The target was the Tol-pal system-associated acyl-CoA thioesterase from Gammaproteobacteria: MFSHPVRIYWEDTDAGGVVYHAQYLAFLERARSEWMRAQGYGQERLRCEHGLLFAVRAMQIDFLKPARLDDALAVTAGLQQCRRASVIFRQEIRRGDDLLLTATVRVAALGTDFRPTPIPQPLYDALNALVENDA

The starting design was an 85-residue minibinder: SRLLEVYKGPRFTVTIFLDDDGSYRADRVTKDFELSLRFTGIESVEPIPTDDGLDAIYFDKDGNGWVLFLGEDRVELFYVPNPNS

Structure prediction before any mutation:
């Protein structure tokens, strides 16, 4: 399972050392971006070579435990579903063996005019081959 | 699932549910974005209707809480530990 490491600093927290919700979203986004980059699809390459942008359209986040200052987190990303014009990521944030949150994120493919567009066939085939089955 | 509270505004809707598995869910739906936040291990929720949205406080069995603000231009979530624990 792909994982992106994150350390929690004061800038991520309120005065009491508890992580702001917006930072969880940012961590999840970084992990998705790095997952795509690991497949050879950095964001600038997608824009320049394919005229393609991705935008988040829906999130479901299950909060189990809070993250705190100085936590070392592992933010996972995997593809749960690949559709013609969107993908669904499944993500977790862990602190060691502790599961802090899970997320399902629907991301739409857009053209440079910001209108929905089909994912180009070679990219679709590559992403669809990476869809994870439930264990 | 059971509907507990709803805010319907011109630009978005917020709904608080108790799902069948015992978790509490808050959905905020706009034209372009759907957000669903679920909280497990929660004993009770206090919905707080506001002029521009719907807030909520979720309490676990130990008195720790999540405070959620779901308004027109804000989505904020804070964890508040029980000061007496």
């Amino acid at each position: 399972m792909f994982s992106h490491p994150v350390r929690i600093y004061w800038e991520d927290t309120d005065a009491g050392g508890v992580v702001y919700h917006a930072q969880y979203l940012a961590f999840l986004e970084r992990a998705r971006s790095e997952w795509m980059r690991a497949q050879g699809y950095g964001q600038e390459r997608l824009r320049c070579e394919h005229g393609l942008l991705f935008a988040v359209r829906a999130m479901q986040i299950d909060f189990l435990k809070p993250a705190r200052l100085d936590d070392a987190l592992a933010v996972t990303a995997g593809l749960q579903q690949c559709r013609r014009a969107s993908v669904i990521f499944r993500q977790e944030i862990r602190r060691g063996d502790d599961l802090l949150l899970t997320a399902t994120v629907r991301v739409a493919a857009l053209g440079t005019d910001f209108r929905p567009t089909p994912i180009p066939q070679p990219l679709y085939d590559a992403l669809n081959a990476l869809v994870e089955n439930d264990a | 699932s059971r509907l507990l509270e709803v805010y319907k505004g011109p630009r978005f809707t917020v709904t608080i549910f108790l799902d069948d598995d015992g978790s509490y869910r808050a959905d905020r739906v706009t034209k372009d974005f759907e957000l669903s936040l679920r909280f497990t291990g929660i004993e009770s929720v206090e919905p707080i209707p506001t002029d521009d949205g719907l807030d909520a406080i979720y309490f676990d069995k130990d008195g720790n809480g999540w405070v959620l603000f779901l308004g027109e231009d804000r989505v904020e979530l804070f964890y508040v530990p029980n000061p007496n624990s």

The site centred on a target strand running from Val56 to Phe63. The binder's fourth strand paired with it through backbone hydrogen bonds from Glu34, Ser36 and Arg38. The binder's Leu37, Phe39, Trp66 and Leu77 gathered around target Phe63, and its eighth strand reached target Tyr20 and His21. However plausible they seem, all the structures and binding effects here were computed, not measured. Each step changed the best design so far, called the parent.

## Step 1: Position 40

Changing the binder's Thr40 to Val weakened predicted binding. Threonine had rested against target Leu64. Valine is similar in size and lacks the hydroxyl, but the variant could not be placed reliably, so no contacts explained the loss. The starting design remained the parent.

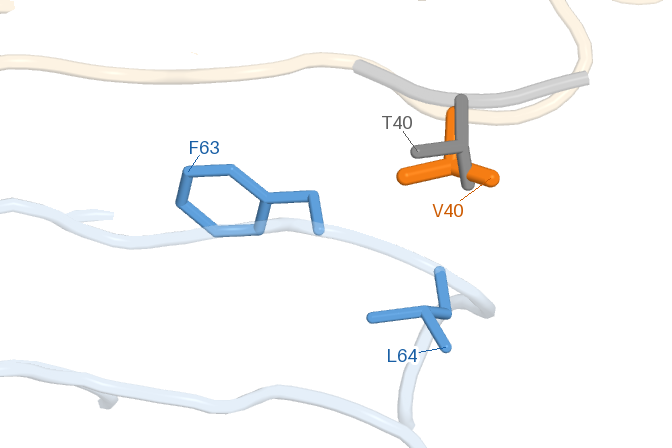
Thr40 to Val near target Phe63 and Leu64, with the old side chain gray, the new one orange and target residues blue. Each close-up shows one of several predicted models, with close polar atoms joined by dashes; the discussion ignores those that don't recur across predictions.

## Step 2: Positions 38 and 75

With Arg38 to Phe and Val75 to Ile, predicted affinity fell sharply. Arg38 had formed a salt bridge with target Asp62, and Val75 had touched target His21. Losing the charge pair may have mattered, but no dependable arrangement emerged and the changes could not be judged separately. Both were dropped.

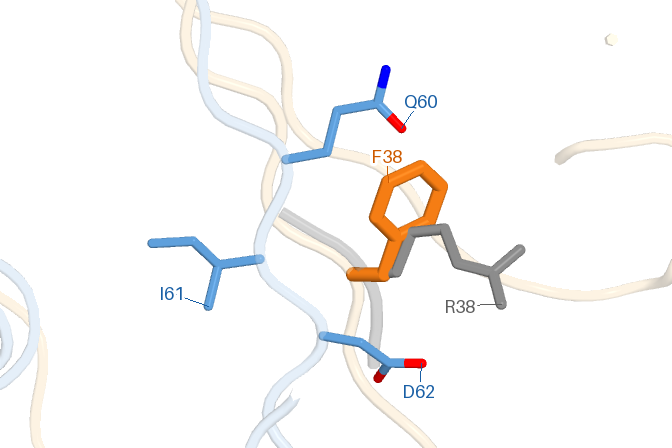
Arg38 to Phe beside target Gln60, Ile61 and Asp62.

## Step 3: Positions 40 and 78

Thr40 to Val returned alongside Phe78 to Gln, and this design was predicted to bind more tightly, becoming the parent. Val40 kept the contact with target Leu64 and added a backbone hydrogen bond to target Phe63. Phe78 had leaned on target Tyr20, whereas Gln78 had no consistent partner in this model. Since Val40 alone had fared worse, the glutamine apparently made the difference, perhaps by letting the strands settle differently.

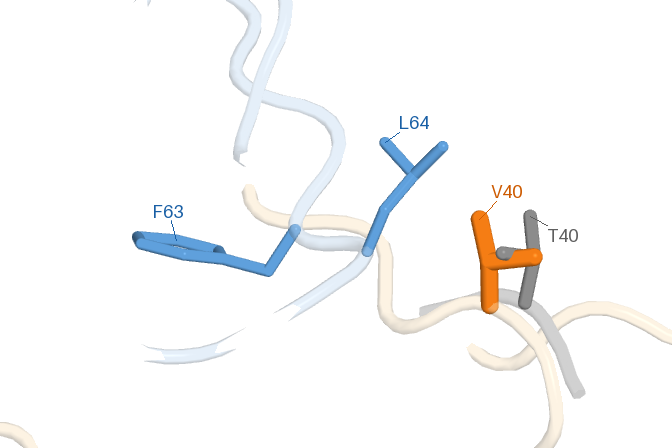
Thr40 to Val with target Phe63 and Leu64.

## Step 4: Position 38

Arg38 to Trp was predicted to be damaging and was not kept. Tryptophan preserved the backbone bonds to target Ile61 and Phe63 and lay against target Gln60 and Asp62, but the salt bridge was gone. A broad ring seemed a poor substitute for a positive charge here.

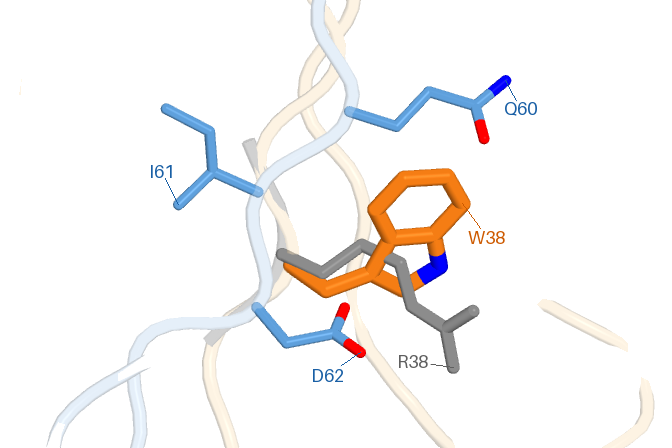
Arg38 to Trp next to target Gln60, Ile61 and Asp62.

## Step 5: Position 47

Pro47 to Phe was predicted to be tolerated, with binding about the same. Neither residue, on the binder's fifth strand, held a contact with the target. Binder Arg38 newly touched target Gln60, to no evident benefit, and the parent stayed.

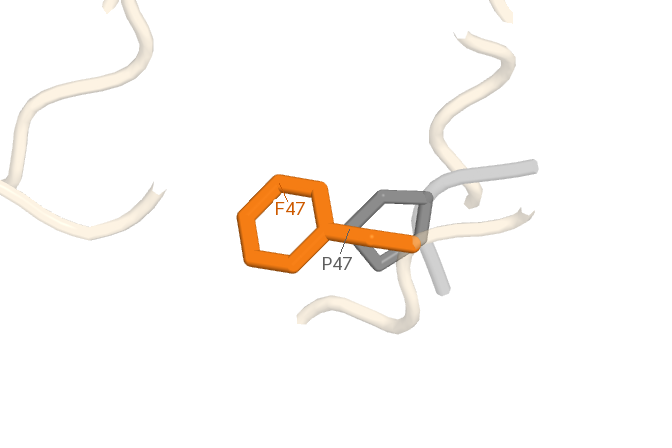
Pro47 to Phe, with no target residue close enough to draw.

## Step 6: Positions 39 and 77

Phe39 to Trp together with Leu77 to Gln lowered predicted affinity, so neither was retained. Both new side chains hydrogen-bonded to target His21, and Gln77 also bonded to the backbone of target Val19. However, position 77 left target Phe63, and binder Trp66 lost target Phe63, Lys65 and Pro66. The added polar contacts probably failed to repay the lost packing.

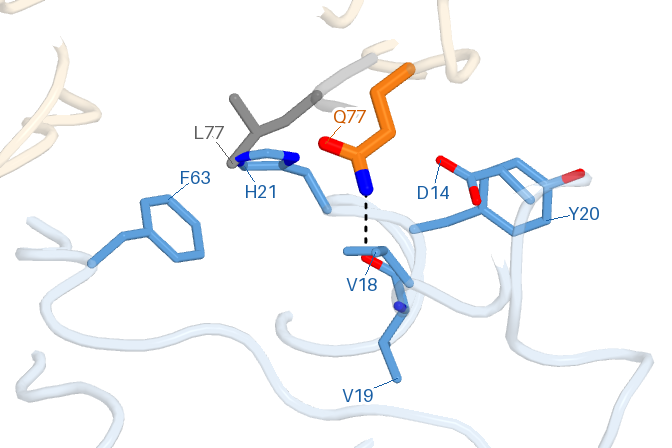
Leu77 to Gln among target residues including Val19, Tyr20, His21 and Phe63.

## Step 7: Positions 36 and 66

The design carrying Ser36 to Phe and Trp66 to Phe was predicted to bind far more weakly and was discarded. Ser36 had paired with target Met59 and Ile61, while Trp66 had covered target Phe63, Lys65 and Pro66. Crowding at the strand or thinner cover over the loop could be responsible, but the variant's position was too uncertain to tell.

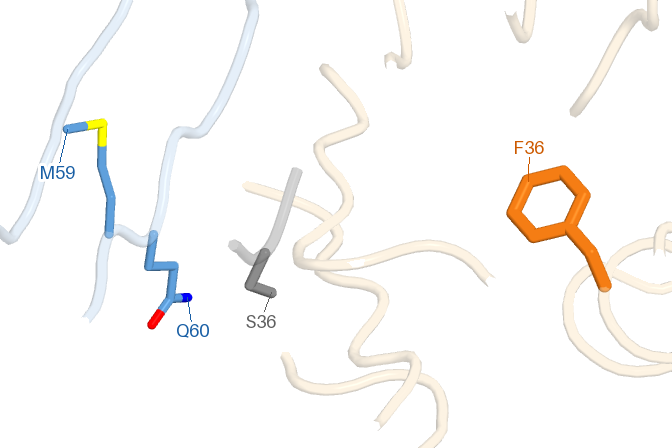
Ser36 to Phe, overlaid on the parent's pose, near target Met59 and Gln60.

## Step 8: Positions 33 and 38

After Phe33 to Trp and Arg38 to Val, predicted binding was weaker, and the parent stood. Trp33 covered the same target stretch as phenylalanine, Val56 to Met59. Val38 kept the backbone pairing but gave up the salt bridge to target Asp62, a likely cost given step 4.

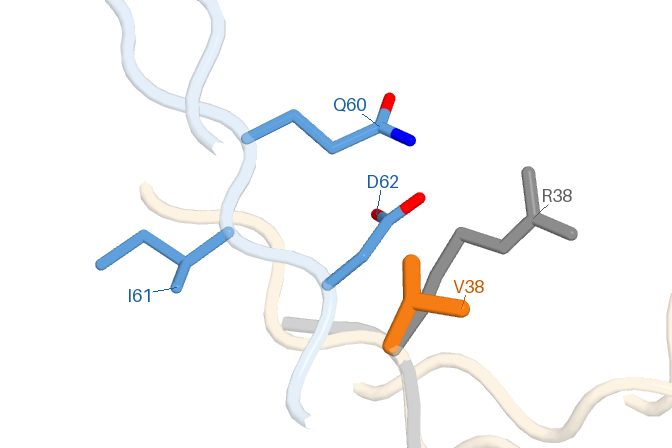
Arg38 to Val alongside target Gln60, Ile61 and Asp62.

## Step 9: Positions 33 and 65

Phe33 to Gln and Gly65 to Arg raised predicted affinity, and both were carried forward. In its binder loop, Gln33 traded packing along target Val56 to Met59 for a hydrogen bond to the Val56 backbone. Arg65 found no lasting target partner, and binder Leu37 lost touch with target Phe63. An amide may suit this end of the target strand, though neither change was tested alone.

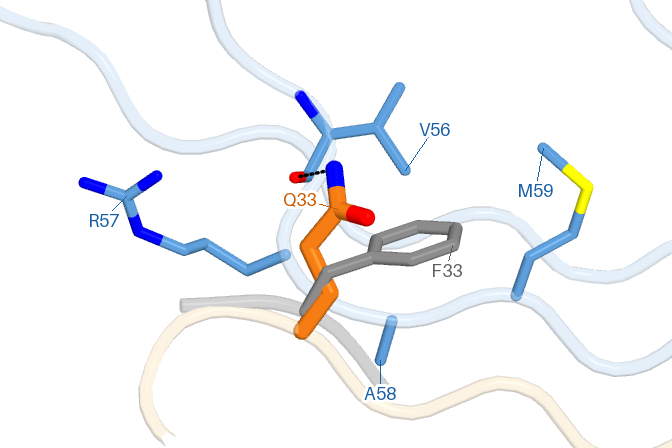
Phe33 to Gln by target Val56, Arg57, Ala58 and Met59.

## Step 10: Position 7

Tyr7 to Glu made predicted binding much stronger and gave the next parent. Neither residue, on the binder's first strand, steadily contacted the target, so the effect was presumably indirect. Elsewhere, binder Leu37 exchanged target His21 for Phe63, Trp66 gained contact with that histidine, and Leu77 formed a backbone-to-backbone bond with it. The contacts did not reveal how glutamate brought this about.

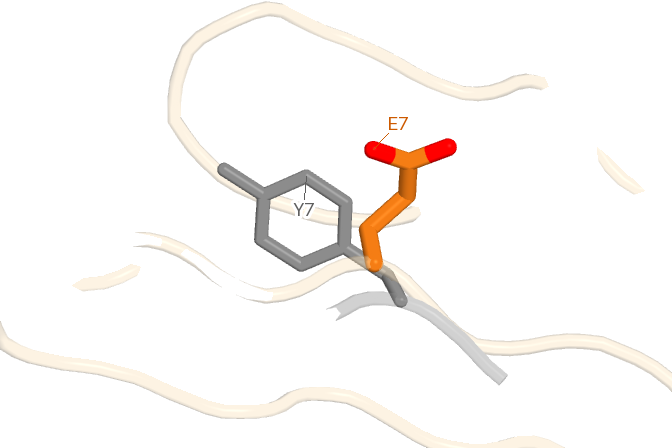
Tyr7 to Glu, with no target residue within drawing range.

## Step 11: Position 39

Phe39 to Tyr was predicted to be highly damaging and was rejected. Either ring lay against target Phe63, but the extra hydroxyl may have been hard to accommodate in nonpolar surroundings. Binder Gln78, which by now reached target Asp14 and Val18, lost both, while binder Tyr79 picked up Val18.

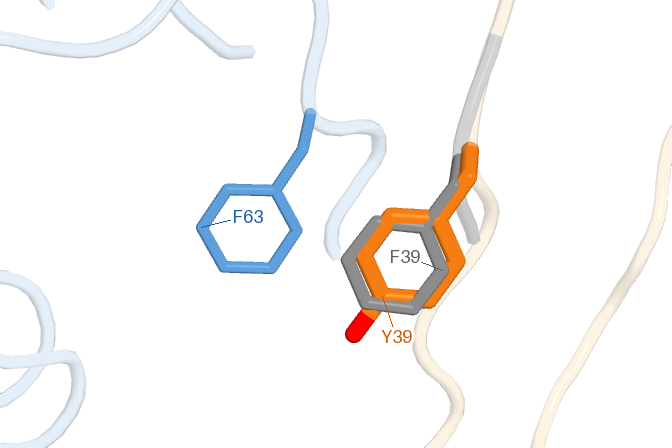
Phe39 to Tyr beside target Phe63.

## Step 12: Positions 32 and 33

Combining Asp32 to Tyr with Gln33 to Met sent predicted affinity steeply down, leaving the parent in place. Asp32 had only grazed target Val56 and Arg57, and Tyr32 made a backbone hydrogen bond to Arg57. Methionine, however, could not replace glutamine's bond to Val56. The binder shifted and its Val40 lost the backbone bond to target Phe63, suggesting a disturbance along the whole pairing.

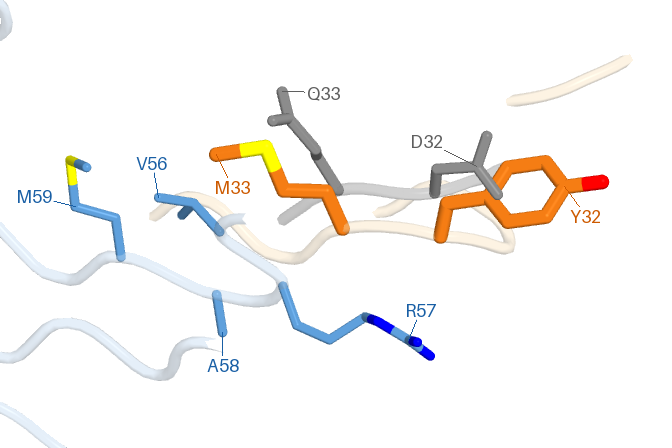
Asp32 to Tyr and Gln33 to Met near target Val56 through Met59.

## Step 13: Positions 37 and 79

Leu37 to Asp plus Tyr79 to Val gave far weaker predicted binding, and neither was adopted. Leu37 had nestled against target Ile61 and Phe63, and Tyr79 against target Pro66. Burying a charge in that oily patch would probably be costly, but with paired changes and no trustworthy placement, the cause stayed open.

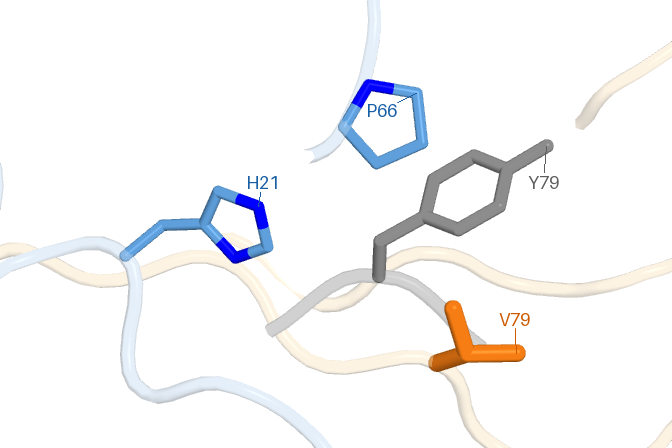
Tyr79 to Val, superimposed on the parent's pose, with target His21 and Pro66.

## Step 14: Position 66

With Trp66 to Met, the design was predicted to bind much more weakly. Tryptophan had spanned target His21, Lys65 and Pro66, and methionine held none of them, probably for want of a broad, flat surface. Binder Gln78 also lost target Asp14 and Val18. A new salt bridge from binder Asp32 to target Arg57 did not compensate, and Trp66 stayed.

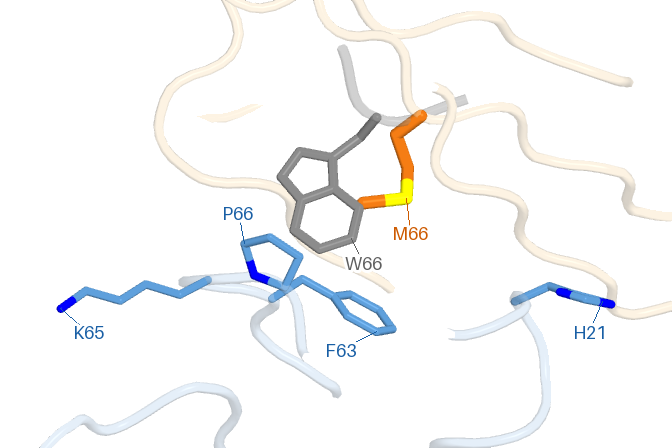
Trp66 to Met amid target His21, Phe63, Lys65 and Pro66.

## Step 15: Positions 37 and 78

Leu37 to Ile and Gln78 to Phe caused a large fall in predicted affinity and were set aside. Ile37 kept target Phe63 but lost Ile61. Gln78 had hydrogen-bonded to target Asp14 and touched Val18 and Tyr20, whereas Phe78 merely brushed Asp14. Binder Trp66's packing and Leu77's backbone pairing with target His21 also disappeared. Either change could have contributed.

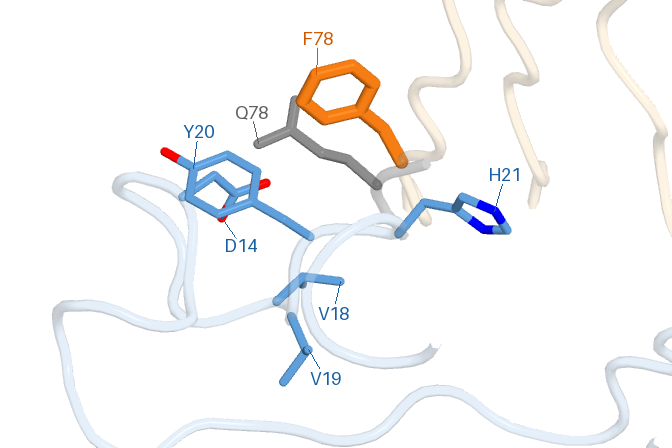
Gln78 to Phe near target Asp14 and Val18 through His21.

## Step 16: Positions 33 and 76

Gln33 to Asn with Glu76 to Gln was predicted to be severely damaging, and the parent was retained. Asn33 still bonded to the backbone of target Val56. Glu76 had rested on target Tyr20 and bonded to the His21 backbone, but Gln76 only skimmed His21, and binder Trp66 and Leu77 lost contacts there too. This pointed toward position 76, without isolating it.

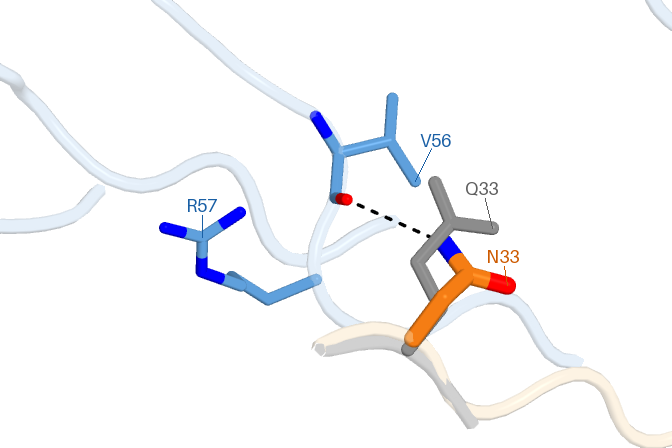
Gln33 to Asn next to target Val56 and Arg57.

## The resulting design

The best design came from step 10 and was predicted to bind far more tightly than the start. It carried Tyr7 to Glu, Phe33 to Gln, Thr40 to Val, Gly65 to Arg and Phe78 to Gln.

Its sequence was: SRLLEVEKGPRFTVTIFLDDDGSYRADRVTKDQELSLRFVGIESVEPIPTDDGLDAIYFDKDGNRWVLFLGEDRVELQYVPNPNS

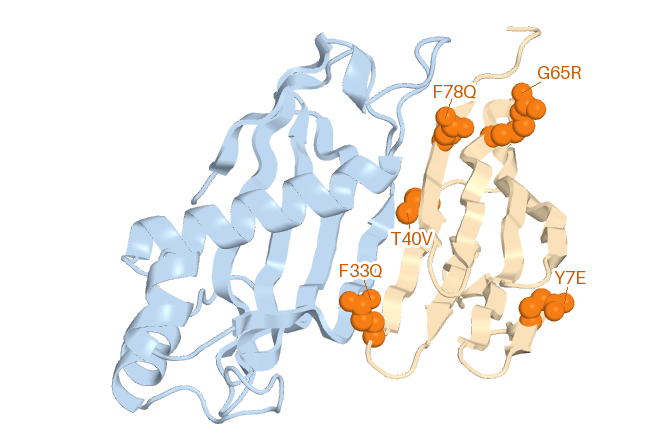
The final complex, with the target pale blue, the binder pale orange and the side chains that differ from the start as orange spheres.

The predictions favored a binder whose residues 34 to 40 paired with the target strand, with a positive Arg38 opposite target Asp62. Around target Phe63 they favored nonpolar Leu37, Phe39 and Leu77, with a large aromatic Trp66 spanning target His21 and the Lys65–Pro66 loop. The edges suited polar side chains: Gln33 at target Val56, Glu76 at His21 and Gln78 at Asp14, although that evidence came from paired changes. Glu7 was strongly favored despite lying outside the interface.

The clearest things to avoid, in these models, were removing the charge at binder position 38, adding a hydroxyl at 39 and giving up the ring at 66. Bulk at 36 and a charge at 37 were also suspect, though neither was tried alone.